A tryptophan sits on a loop of the Deinococcus spore coat protein U domain-containing protein, beside strands rich in tyrosine. This aromatic patch is the target of an 81-residue helical minibinder. Every structure and change in binding described here is predicted by computation, not measured.

Target sequence: MRNIALLALTAVLGTASAVTTNTQTTPLKLKVDNVCVTAYSGFDGASRNYTWGTLDLGKINAVSSVTSSAQVLAVDCNYKTALTVIQPTSITLTNENGDTFSINNDVWSLSNPLSVQFREAGSYTPNWGYGPYQYYAWSADFKLGGPGTGYGSAWSIPGGSYTGNLEVKFEYNE

Starting binder: GLEELISLMLNNEESDPKYIEEQINKELADLEDKTERAMYFHLLDIVKMSENLEESGVTLEQIRKMLRDLAEDYEEWKAEQ

Folding the sequences together gives this model.
Amino acid sequence: MRNIALLALTAVLGTASAVTTNTQTTPLKLKVDNVCVTAYSGFDGASRNYTWGTLDLGKINAVSSVTSSAQVLAVDCNYKTALTVIQPTSITLTNENGDTFSINNDVWSLSNPLSVQFREAGSYTPNWGYGPYQYYAWSADFKLGGPGTGYGSAWSIPGGSYTGNLEVKFEYNE
Amino acid sequence: GLEELISLMLNNEESDPKYIEEQINKELADLEDKTERAMYFHLLDIVKMSENLEESGVTLEQIRKMLRDLAEDYEEWKAEQ
Repeated sequence: MRNIALLALTAVLGTASAVTTNTQTTPLKLKVDNVCVTAYSGFDGASRNYTWGTLDLGKINAVSSVTSSAQVLAVDCNYKTALTVIQPTSITLTNENGDTFSINNDVWSLSNPLSVQFREAGSYTPNWGYGPYQYYAWSADFKLGGPGTGYGSAWSIPGGSYTGNLEVKFEYNE
Repeated sequence: GLEELISLMLNNEESDPKYIEEQINKELADLEDKTERAMYFHLLDIVKMSENLEESGVTLEQIRKMLRDLAEDYEEWKAEQ
């Protein structure tokens, strides 16, 4: 028996058409700017104020202290965008009589007994429908007063109901 | 955990946003991992948007999609730990 069918199959499988591939290249150029907005934006590109309501720091007096933490910033950025948070140096509170005092952005101490410190509370890369992007959350840590503290505690703060605004700013490279 | 809170919002149209916010904050108190914490904060953002749909510029359908996407991200993150 002759192997003609095997040779024919081998010849057919062993012969490939010479295929010439030519390439034409056109360079493309596109700029994509970075953007960061507050997380309540609904992805329409408008930054909105953080609307968590009023942060109630509680009650203090000259012989007591309060420690609390709260989220104060949430930001969405396009993928791989780094965020720089611009922290206030102090927060000013005012009572019903116009008296004021400040909470200073520095570590708590006997010389700074009304303290706030800011930190990145969390960050990650969500992958929601639009592909990956970047999320940042920041918190403020308050320490107001201290046990048995003297000057620089609530001893020098007139009584009253104090209010104010905490402003946290952020920036990024476009 | 985070999955249970998301499931509660998806499966119970009458879930109380205040209750959900309280549970998020309670669980955050014991969390240290930045990524895990950020996902809880992200859930809190979604809760806030759902309370003010008109002001937030989102629909209920978009809220539900955000909840499912967050749950998927959380499951993927957990699987890599």

At the start, binder helix 3 lies across the target's Y124 and Y135, while helix 4 meets the tryptophan, W128. Each mutant is compared with its parent, the best design so far.

Following T to A at position 35, the target is predicted to be bound about as well as by the parent. The threonine, in helix 3, rests against target Y124, whereas alanine only grazes it and S123. Contacts with target Y40 also shift, perhaps offsetting the loss. The parent stays.

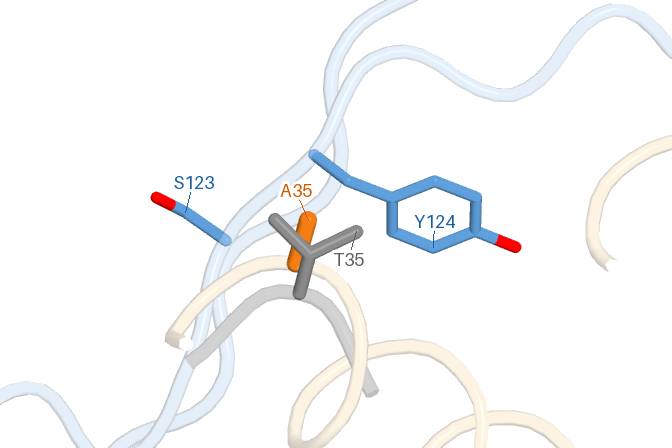
T to A at position 35 beside target S123 and Y124, with the old side chain gray, the new one orange and target residues blue. Only one of the repeated predictions is pictured each time, with dashes for its possible hydrogen bonds; some don't hold up in repeat predictions, and the text doesn't count them.

The mutant with F to A at position 41 and D to H at position 45 is expected to engage the target less strongly than the parent. Binder F41 covers target Q71, A121, Y135 and A137, and binder D45 hydrogen-bonds to Y135. The mutant cannot be placed reliably, so the loss of these contacts is only a likely cause.

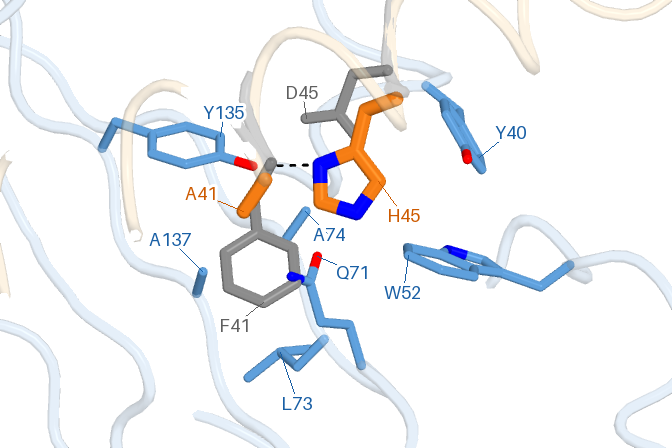
F to A at position 41 and D to H at position 45, near target Q71, Y135 and A137.

With R to Y at position 37 and L to Y at position 44, modelled binding underperforms the parent's. Binder R37 hydrogen-bonds to the backbone of target A121, despite the nearby positive charge of target R119, while binder L44 hardly reaches target Q71. Two added rings may fit poorly, but their placement is uncertain.

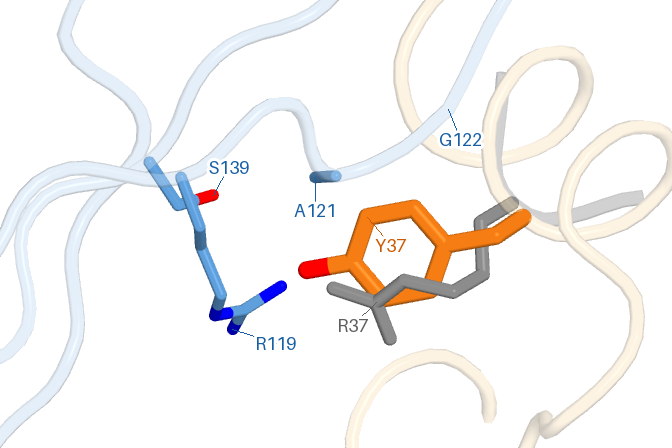
R to Y at position 37, near target R119 and A121.

A binder with H to K at position 42 and D to Y at position 69 is a stronger predicted hit than the parent. Lysine gives up histidine's hydrogen bonds to target Y124 and Y133 but forms a salt bridge with target D76, still lying against W128 and Y135. On helix 4, tyrosine extends the contact with target W128 to G129. Either mutation could be responsible, and both are carried forward.

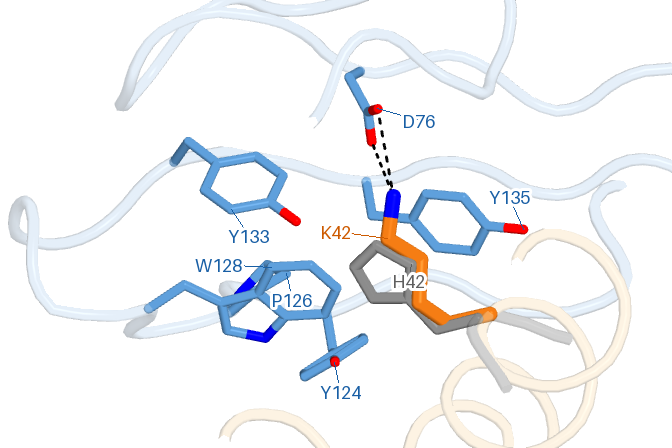
H to K at position 42, among target D76, Y124, W128 and Y135.

Computed affinity after K to M at position 42, G to Q at position 57 and L to Y at position 70 stands far below the parent's. Methionine touches the target's aromatic rings but cannot pair with D76, and binder D73 loses its hydrogen bond to target W128. Both losses may matter. Positions 57 and 70 only skim the target before and after.

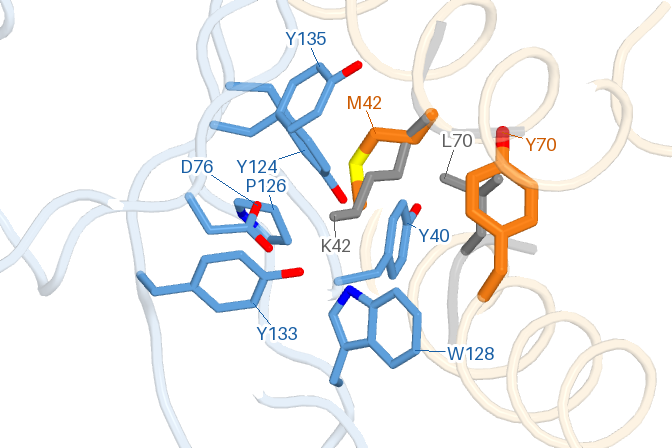
K to M at position 42 and L to Y at position 70, near target D76, Y124 and W128.

Following T to A at position 35, now on the parent carrying K42 and Y69, the target is predicted to be bound better. Contact with target Y124 gives way to a backbone-to-backbone hydrogen bond with S123, perhaps because a smaller side chain lets this helix settle closer. Alanine is kept. A mutation that is neutral in one background can help in another.

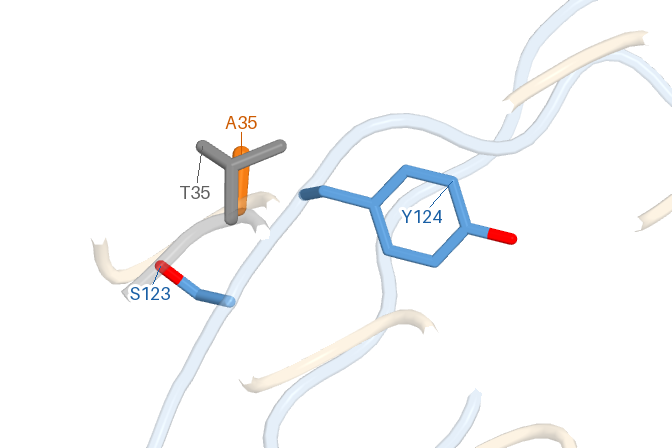
T to A at position 35, next to target S123 and Y124.

The mutant with A to M at position 38 and Y to D at position 69 is expected to engage the target far less strongly than the parent. Binder A38 nestles against target G122, S123, Y124 and Y135, where methionine probably lacks room. Aspartate removes a ring that now spans target F43, W128 and G129. No dependable structure emerges to test either explanation.

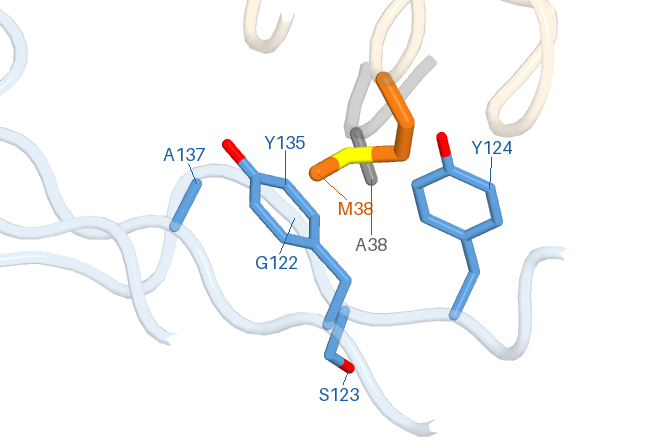
A to M at position 38, facing target G122, S123, Y124 and Y135.

With R to D at position 37 and M to V at position 39, modelled binding falls far short of the parent's. An acid might seem to suit target R119, but it replaces the arginine that reaches the A121 backbone, and valine shortens the side chain lying on target Y124. Both new residues also favor helices less. These remain guesses, since the mutant's position on the target is unresolved.

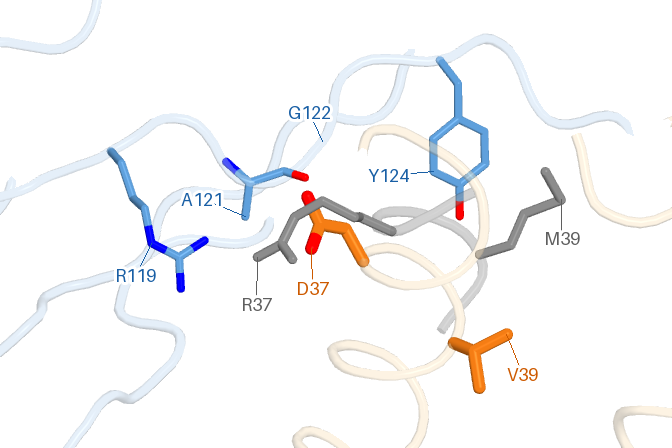
R to D at position 37 and M to V at position 39, near target R119, A121 and Y124.

A binder with K to P at position 34, K to Q at position 42 and S to F at position 56 is a far weaker predicted hit than the parent. Proline keeps the backbone bond to target S123, though it may strain helix 3. Glutamine trades the salt bridge for hydrogen bonds to target Y124 and Y133. The loop phenylalanine gains target Y50, but binder Q62, K65 and Y69 all leave target F43, which may outweigh that gain.

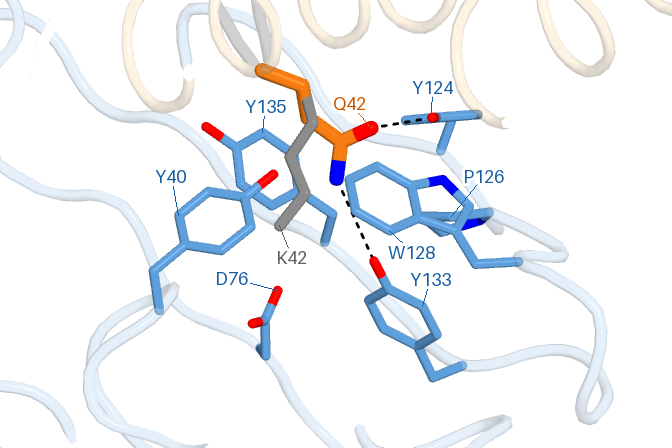
K to Q at position 42, among target D76, Y124 and Y133.

Computed affinity after Y to H at position 69 stands below the parent's. Histidine still lies against target W128 and hydrogen-bonds to its backbone, but no longer reaches F43 or G129. This lone mutation suggests that tyrosine's broad coverage is worth more here than an added hydrogen bond.

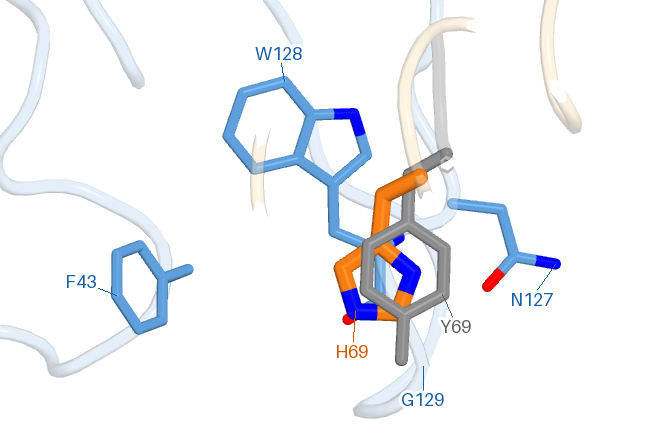
Y to H at position 69, beside target F43, W128 and G129.

Following D to H at position 45 and Y to D at position 69, the target is predicted to be bound far worse than by the parent. Histidine loses aspartate's hydrogen bond to target Y135 and its contact with Y40, while binder D69 retains only target W128. Both helices appear to lose grip.

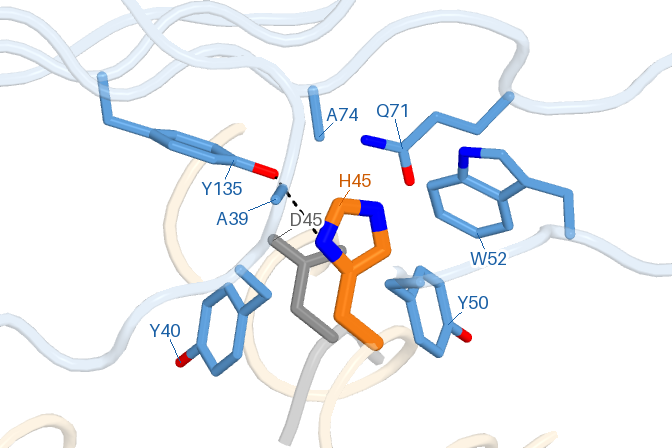
D to H at position 45, near target Y40, Y50, W52 and Y135.

The mutant with S to K at position 7, K to V at position 42 and I to V at position 63 is expected to engage the target more strongly than the parent. Binder V42 forgoes the salt bridge and fits among target Y40, W128 and Y135, while binder D45 gains a hydrogen bond to Y40. A compact hydrophobic group plausibly suits these rings. Positions 7 and 63 make no lasting target contact, but indirect effects cannot be excluded. All three mutations pass into the new parent.

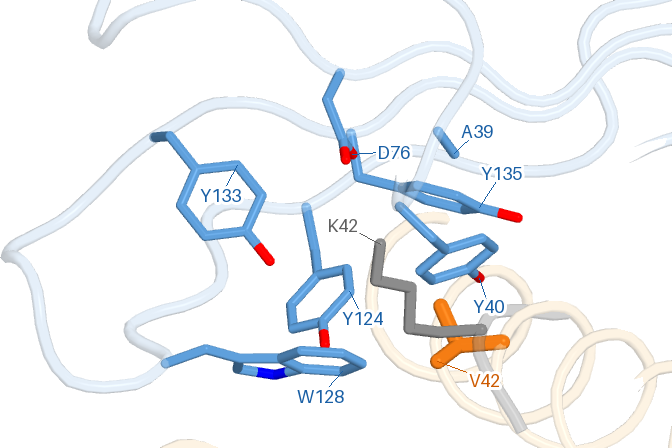
K to V at position 42, among target Y40, D76, W128 and Y135.

With M to F at position 39, V to M at position 42 and K to A at position 48, modelled binding underperforms the parent's. Phenylalanine keeps the contact with target Y124, and alanine meets target W52. Methionine, however, gains target Y124 at the expense of W128, binder D45 loses its bond to target Y40, and helix 4 lets go of target D44. The longer side chain at 42 may disturb the surrounding fit.

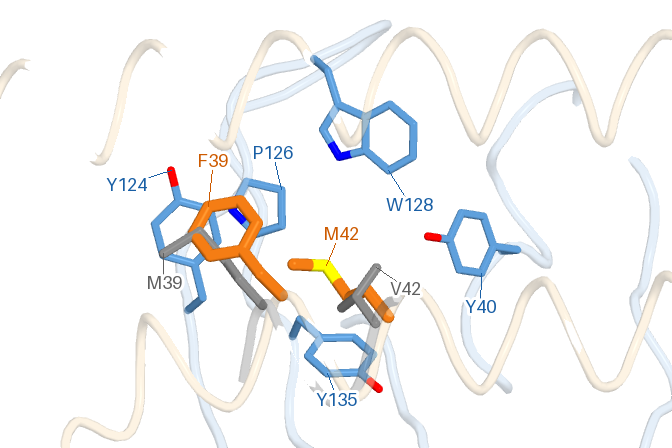
V to M at position 42 and M to F at position 39, near target Y40, Y124 and W128.

A binder with L to M at position 44 and Y to I at position 69 is a far weaker predicted hit than the parent. Position 44 loses its faint touch on target Q71. Isoleucine keeps target F43 and W128 but misses G129, and binder Q62 and K65 part from target D44. Hydrophobicity alone seems a poor substitute for tyrosine's flat ring.

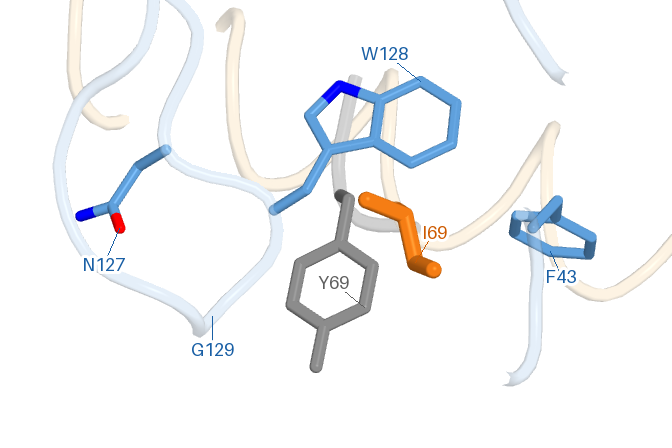
Y to I at position 69, beside target F43, W128 and G129.

Computed affinity after R to L at position 37, M to I at position 39 and D to I at position 45 stands far below the parent's. In the parent, D45 hydrogen-bonds to target Y40, Y50, Q71 and Y135, R37 bonds to target A121, and M39 lies on target Y124. Nonpolar side chains cannot supply those bonds, a likely cost, although no trustworthy arrangement is found for the mutant.

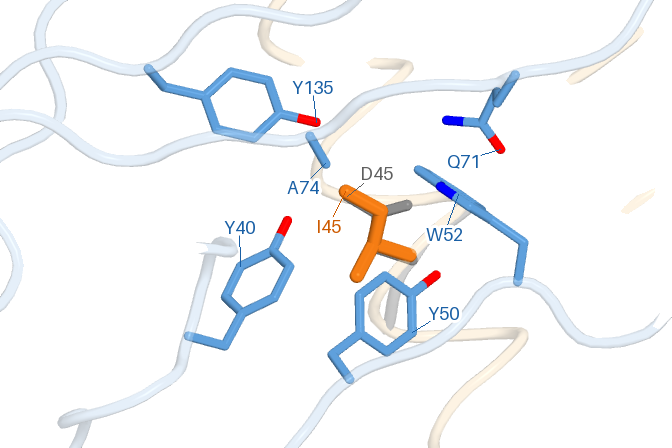
D to I at position 45, laid onto the parent's pose, near target Y40, Y50, Q71 and Y135.

The best design overall is predicted to bind far better than the start, with a confidently modelled interface. It carries S to K at position 7, T to A at 35, H to V at 42, I to V at 63 and D to Y at 69.

Its sequence: GLEELIKLMLNNEESDPKYIEEQINKELADLEDKAERAMYFVLLDIVKMSENLEESGVTLEQVRKMLRYLAEDYEEWKAEQ

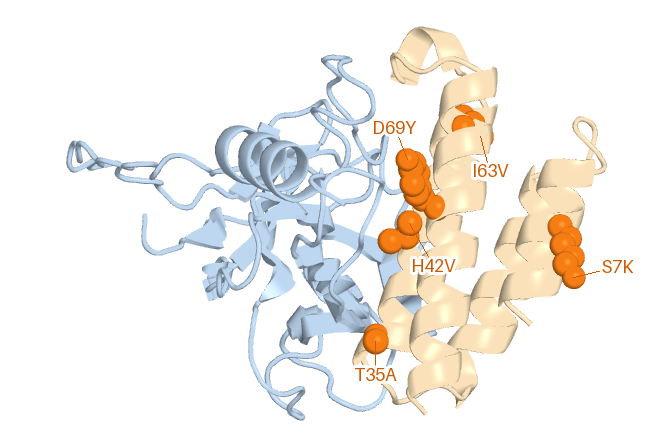
The whole final complex, with the target pale blue, the binder pale orange and side chains that differ from the start as orange spheres.

For this target, the predictions favor a binder that fits closely around the aromatic patch. On helix 3, that means alanines at 35 and 38 against the target strand around S123, phenylalanine at 41, and a compact valine at 42 among target Y40, W128 and Y135. Aspartate at 45 serves the target's tyrosine hydroxyls, while binder R37 and M39 hold target A121 and Y124. On helix 4, the predictions favor tyrosine at 69 across target F43, W128 and G129, accompanied by binder M66 and D73 on W128 and a salt bridge from binder K65 to target D44.

They disfavor bulk at 38, methionine or glutamine at 42, replacing the binder's R37 or D45, and smaller residues at 69. Only the preferences at 35 and 69 rest on single mutations, so the others are inferences from mutations made together.